The chemical problem at this site is that its few nonpolar surfaces lie among charged and polar side chains. A binder has to cover the former while finding partners for the latter, since burying an unpaired charge is costly. The target is a HEPN domain-containing protein from Cystobacterineae.

Target sequence: MAYTPDMPTAARRLLDAARKLDSDGRADVAAYLFGLAAECALKAVAQTIPEARRDDVLYAHFPQLRTVLRDVLSSRRAQELRRLIESDRFLNEWEIKIRYARADDIRNKPVKDWEEQAVKAINLMERA

The starting design is an 83-residue minibinder: SDDEFLNLTEEEMFRLLSEALRLLEQGRPLEEAIYLVRRVLARGAADDNSVARRVGARQLAALRAARTPEEVKEVIKQYISFM

Predicted complex (target, then binder):
Amino acid sequence: MAYTPDMPTAARRLLDAARKLDSDGRADVAAYLFGLAAECALKAVAQTIPEARRDDVLYAHFPQLRTVLRDVLSSRRAQELRRLIESDRFLNEWEIKIRYARADDIRNKPVKDWEEQAVKAINLMERA
Amino acid sequence: SDDEFLNLTEEEMFRLLSEALRLLEQGRPLEEAIYLVRRVLARGAADDNSVARRVGARQLAALRAARTPEEVKEVIKQYISFM
């Protein structure tokens, strides 16, 4: 990895920036950043859980990140994280390829849900 | 066979890459991990999307040049991050 990761700082920064962009009429860019913010928060939590300290967790994006976390999270410490992400509704339709998407294709995506879910992930991260 | 990989879904591709990482962490023979990774990257290099094809082809070349477990892990991590 080219840089030492600071997932908590990245999560907070991305959420803050995404909210500003959304309020400024750039929901297309905000959509991508909300998902990234949520992923950073989830990865920060995962680092506190021994069975989730894996490269396939660290490098994955949704929807694959949900799949691997469902498969590996087993401890009582992991229950809040598991409950948050196990539903297919969490970051529904978000995928890393949205970074290449046309603004028109993003227009009907559930960006408000993604924002709420990023907030939930960060709140979980702050409690960990 | 060469045609088997054409039916891999993204979920199956990810699971093969996760398995390859596990084999490498366990110290299994490098060829076991390379076999799984090559199948995934071959599917990527045959993708209908031109960006995915180029990434798959690039990672296949990197896999062919890889000589150590650490080099194979890097090929895997880069492709997971792309997916």

From helix 2 of the binder, F14 rests on target A60, Q64 and V68, L21 lies against D55 and D56, and S18 hydrogen-bonds to D56. Binder E10 and R15 form salt bridges with target K97 and D71. From helix 5, K77 pairs with target D55 and lies against Y59, I80 covers D56, Y59 and A60, and S81 and F82 make backbone hydrogen bonds with H61 and R99.

All structures and binding effects here are computed, and none is measured in a laboratory. Mutations are always in the binder, and each variant is compared with its parent, the best design up to that point.

## Variant 1: E19A/D48P

E19 in helix 2 and D48 in a loop have no steady contact with the target. With both replaced, the modelled interaction gets stronger, and this variant becomes the parent.

Neither new residue makes steady contact either, and binder R22 now sits near the like-charged target R54, so the contacts don't explain the gain. Alanine suits helices and proline can stiffen loops, so the effect may lie within the binder.

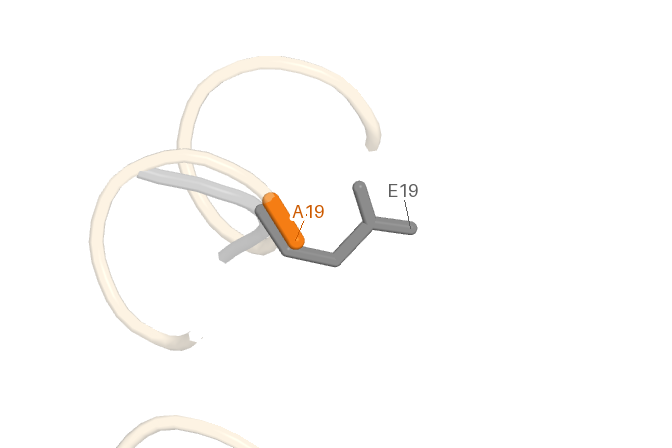
E19A, with no target residue near enough to draw; close-ups show the old side chain in gray, the new one in orange and target residues in blue. Each close-up shows one of several predicted models, with close polar atoms joined by dashes; some don't hold up in repeat predictions, and the text doesn't count them.

## Variant 2: F14Q/S81N

In the parent, F14 lies across target D56, A60, Q64 and V68, while S81 makes a backbone hydrogen bond with H61. This variant is far less likely to bind, by the model.

It has no reliable placement on the target. Losing a broad nonpolar ring over A60 and V68 is a plausible cause, though S81N may contribute.

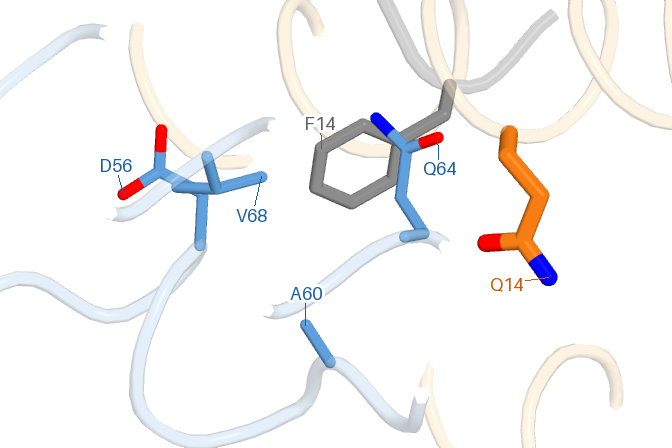
F14Q with target D56, A60, Q64 and V68.

## Variant 3: R22K/F82V

R22 is the helix 2 arginine near target R54, and F82 in helix 5 now only grazes I96 and R99. The pair is expected to hurt badly.

K22 has no steady contact, and V82 just brushes target H61, I96 and R99. Binder V51 gains contact with target Y100 while L21 loses D55, which may reflect a shift in how the binder sits.

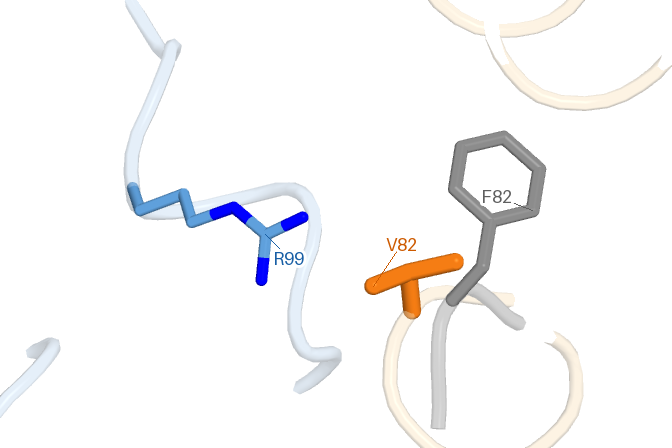
F82V with target R99.

## Variant 4: R22Y/F82A

The same two residues change, R22 beside target R54 and F82 at the edge of I96 and R99. The result is expected to be a weaker binder, though the drop is smaller than in variant 3.

Y22 finds no steady partner, and A82 still grazes I96 and R99. Removing the like-charge pairing ought to be favorable, so the contacts leave this loss unexplained.

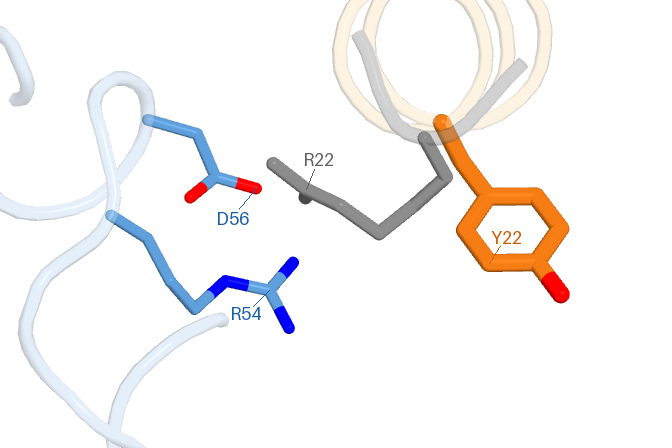
R22Y with target R54 and D56.

## Variant 5: R15H/R22M

R15 forms a salt bridge with target D71, and R22 sits near R54. Here the modelled interaction gets much weaker.

H15 only skims target T67 and D71, and M22 has no steady contact. Histidine is shorter than arginine and mostly neutral, so the lost salt bridge is a likely contributor.

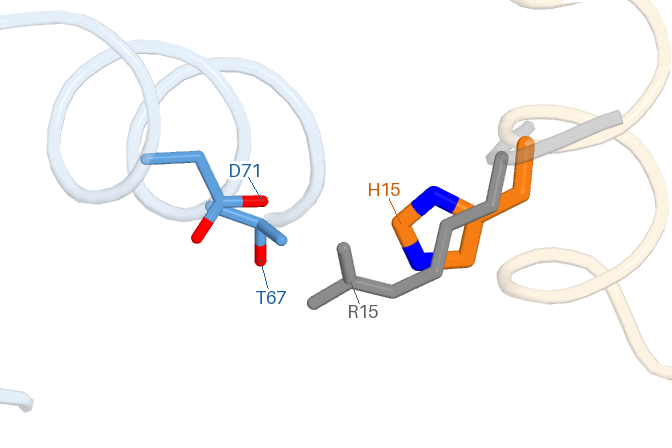
R15H with target T67 and D71.

## Variant 6: F14R/L21I

Both residues are in helix 2, F14 covering the patch around target A60 and V68, and L21 lying against D55 and D56. By the model, binding becomes far less likely.

No dependable pose emerges. Arginine would put a charge on a partly nonpolar patch, and isoleucine branches closer to the backbone than leucine, so either could spoil the fit.

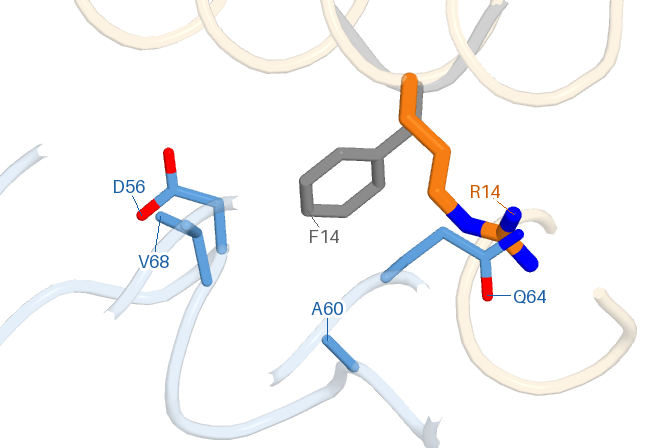
F14R, laid onto the parent's pose, with target D56, A60, Q64 and V68.

## Variant 7: R15K/M83A

R15 pairs with target D71, while the terminal M83 lightly touches H61, Q64 and I96. These mutations are expected to hurt severely.

K15 keeps the charge but has no steady contact, suggesting that arginine's reach or geometry matters. A83 grazes target I96 and K97. The interface also rearranges: binder L21, K73 and S81 gain contacts with target Y59, D55 and R99 respectively, but K77 stops packing against D55 and I80 loses D56 and A60.

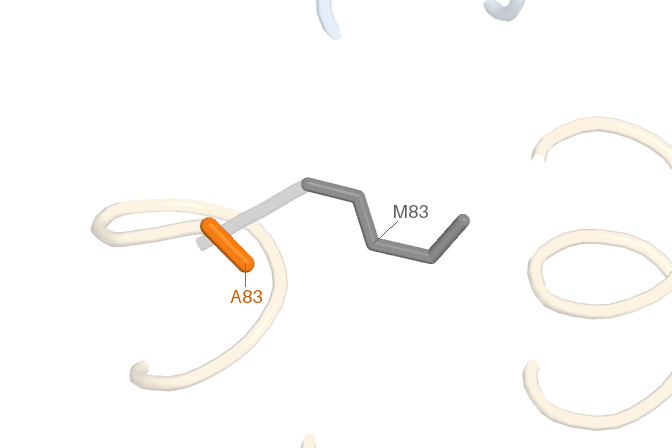
M83A, with no target residue near enough to draw.

## Variant 8: E10D/K77R

E10 forms a salt bridge with target K97. K77 rests against D55 and Y59, but in this parent it lacks the salt bridge it had at the start. The variant is expected to be a stronger binder and becomes the new parent, carrying E19A/D48P along.

D10 keeps the bridge to K97, and R77 keeps the packing while restoring the bridge to D55. Arginine's flat guanidinium group suits a carboxylate beside an aromatic ring, which may explain the gain, although the two mutations are not tested separately.

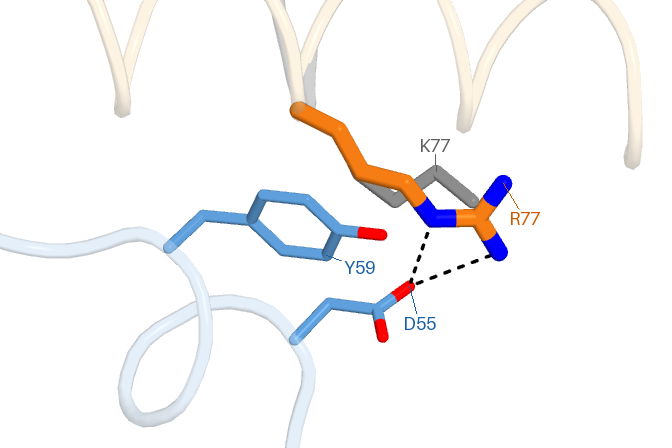
K77R with target D55 and Y59.

## Variant 9: L21V/R77K

L21 lies against target D55 and D56, and R77 pairs with D55 while resting on Y59. The modelled interaction gets far weaker.

The binder has no well-defined position. Lysine at 77 gave a defined complex in earlier parents, which casts suspicion on the shorter valine, or on weakening two contacts around D55 at once.

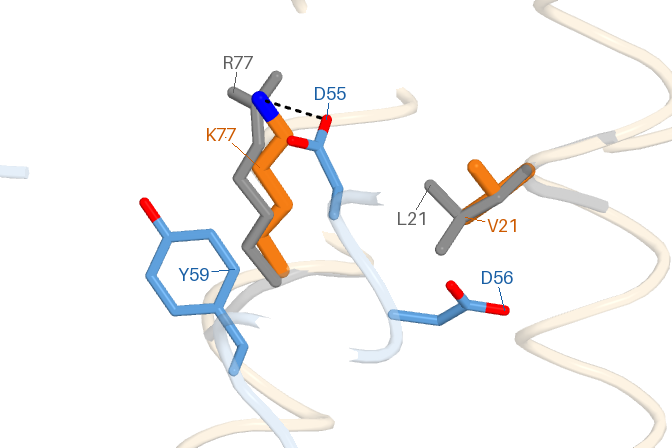
L21V/R77K with target D55, D56 and Y59.

## Variant 10: R15Q/R77W

R15 and R77 supply the salt bridges to target D71 and D55. Replacing both is expected to give a much weaker binder.

Q15 just brushes target T67. W77 still packs against D55 and Y59 and hydrogen-bonds to D55, but binder E25 now lies near that same negative charge. Neutral side chains seem to be poor substitutes opposite these aspartates.

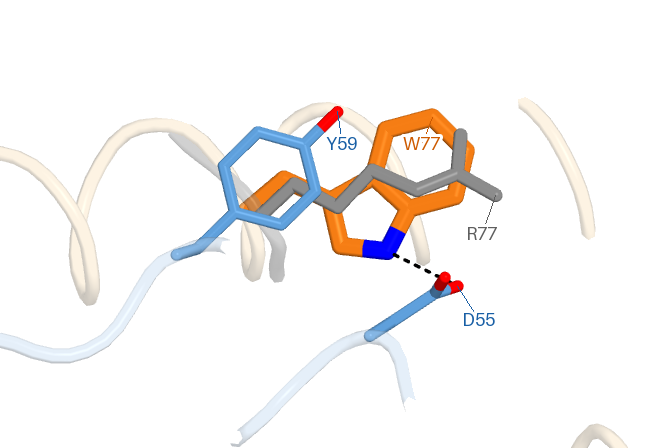
R77W with target D55 and Y59.

## Variant 11: F14K/E74Q

F14 covers target D56, A60, Q64 and V68, whereas E74 in helix 5 has no steady contact. The model makes this variant much less likely to bind.

Again there is no trustworthy pose. Glutamine, arginine and lysine at 14 all coincide with this result, each beside a different second mutation, which points to a need for nonpolar bulk there.

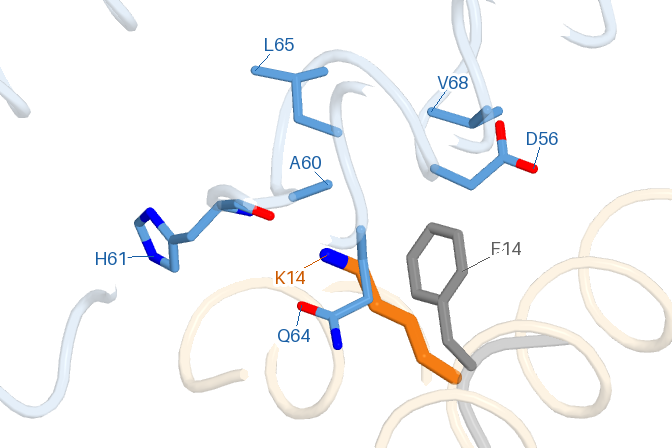
F14K, laid onto the parent's pose, with target D56, A60, H61, Q64, L65 and V68.

## Variant 12: E11Y/R77P

E11 in helix 2 grazes target Q64 and T67, and R77 engages D55 and Y59. Together the mutations are expected to hurt a great deal.

Y11 makes the same light contacts. P77 still touches D55 and Y59 but cannot form the salt bridge, and proline may also distort helix 5.

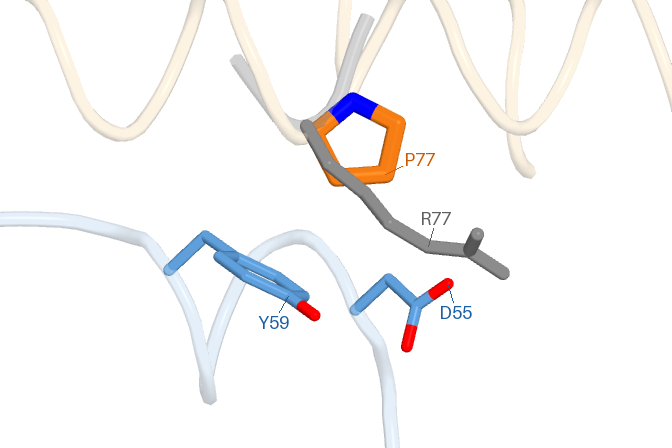
R77P with target D55 and Y59.

## Variant 13: R77F/I80F

R77 sits on target D55 and Y59, and I80, a helical turn away, fits against D56, Y59 and A60. The modelled interaction weakens sharply.

The complex has no reliable arrangement. The variant removes the positive partner for D55, and two rings may crowd the space around Y59.

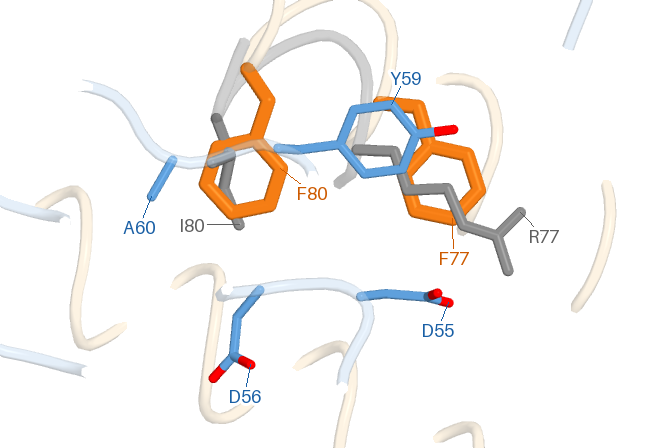
R77F/I80F with target D55, D56, Y59 and A60.

## Variant 14: E11N/S81D

E11 is in light contact with target Q64 and T67, and S81 makes its backbone hydrogen bond with H61. A far weaker binder is expected.

N11 grazes only Q64, and D81 hydrogen-bonds to H61. Binder L21, K73 and M83 pick up target Y59, D55 and K97 respectively, but F14 loses D56, and R77 loses both its packing and its salt bridge with D55. The new contacts apparently don't make up for these losses.

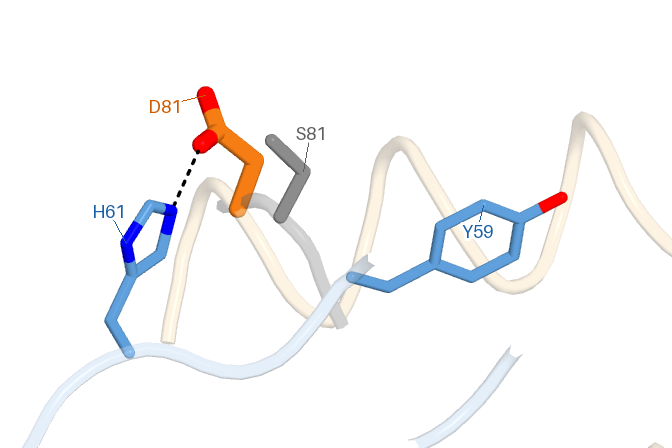
S81D with target Y59 and H61.

## Variant 15: R77W/S81T

Both positions are in helix 5, where R77 pairs with target D55 and packs against Y59, and S81 bonds to H61. This combination is far less likely to bind, according to the model.

T81 keeps the backbone hydrogen bond and adds another to H61, and W77 makes the same contacts as in variant 10. Losing the D55 salt bridge is a likely cause, although threonine's extra bulk could also matter.

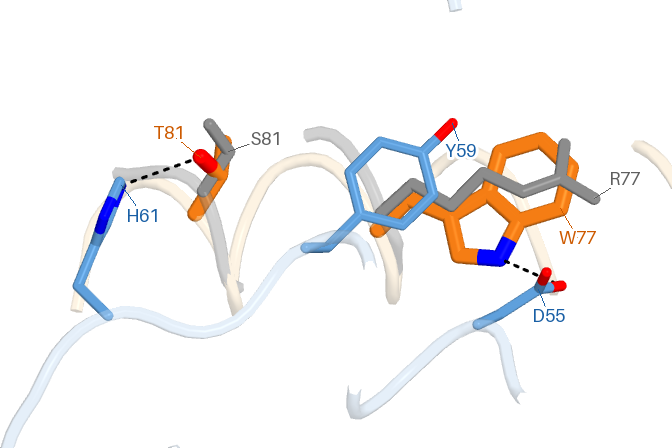
R77W/S81T with target D55, Y59 and H61.

## Variant 16: L21F/M83E

L21 rests against target D55 and D56, and M83 lightly touches H61 and I96. The expected effect is to hurt binding greatly.

No convincing pose is found. Isoleucine, valine and phenylalanine at 21 all accompany this result, suggesting that leucine's shape matters, though the new charge at 83 may share the blame.

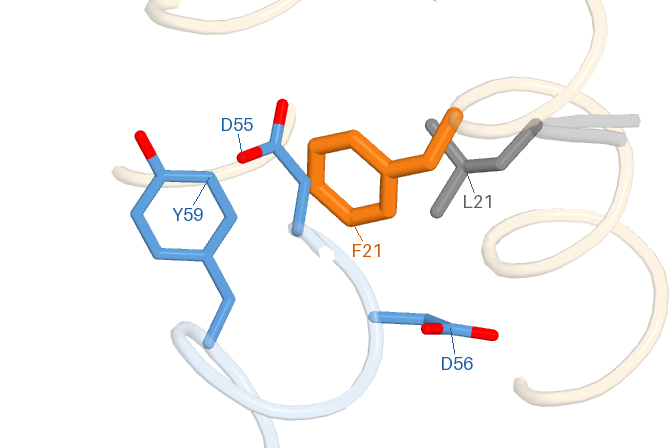
L21F with target D55, D56 and Y59.

## What this target wants

The best design overall is variant 8, which carries E10D/E19A/D48P/K77R. It is expected to be a stronger binder than the starting design, and its interface is predicted with confidence.

Final sequence: SDDEFLNLTDEEMFRLLSAALRLLEQGRPLEEAIYLVRRVLARGAADPNSVARRVGARQLAALRAARTPEEVKEVIRQYISFM

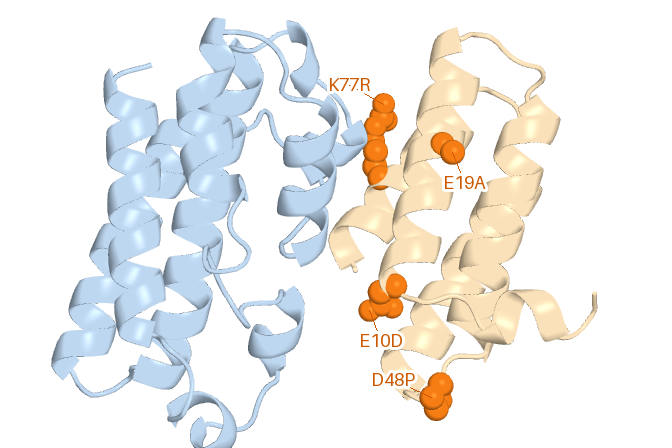
The final complex, with the target in pale blue, the binder in pale orange and the side chains that differ from the start as orange spheres.

Because the mutations come in pairs, preferences at single positions are inferences. The predictions favor a nonpolar core on binder helices 2 and 5: phenylalanine at 14 over target A60 and V68, leucine at 21 against D55 and D56, and isoleucine at 80 against Y59 and A60.

Around that core, they favor arginine at 15 for target D71, arginine at 77 for D55, and an acidic residue at 10 for K97. Small serines at 18 and 81 supply hydrogen bonds to target D56 and H61, although 18 is never varied.

The predictions argue against polar or charged residues at 14, reshaping 21 or 80, replacing either salt-bridging arginine, and enlarging 81. They also give no support for removing R22 merely because it lies near target R54, or for trading established contacts for new ones elsewhere.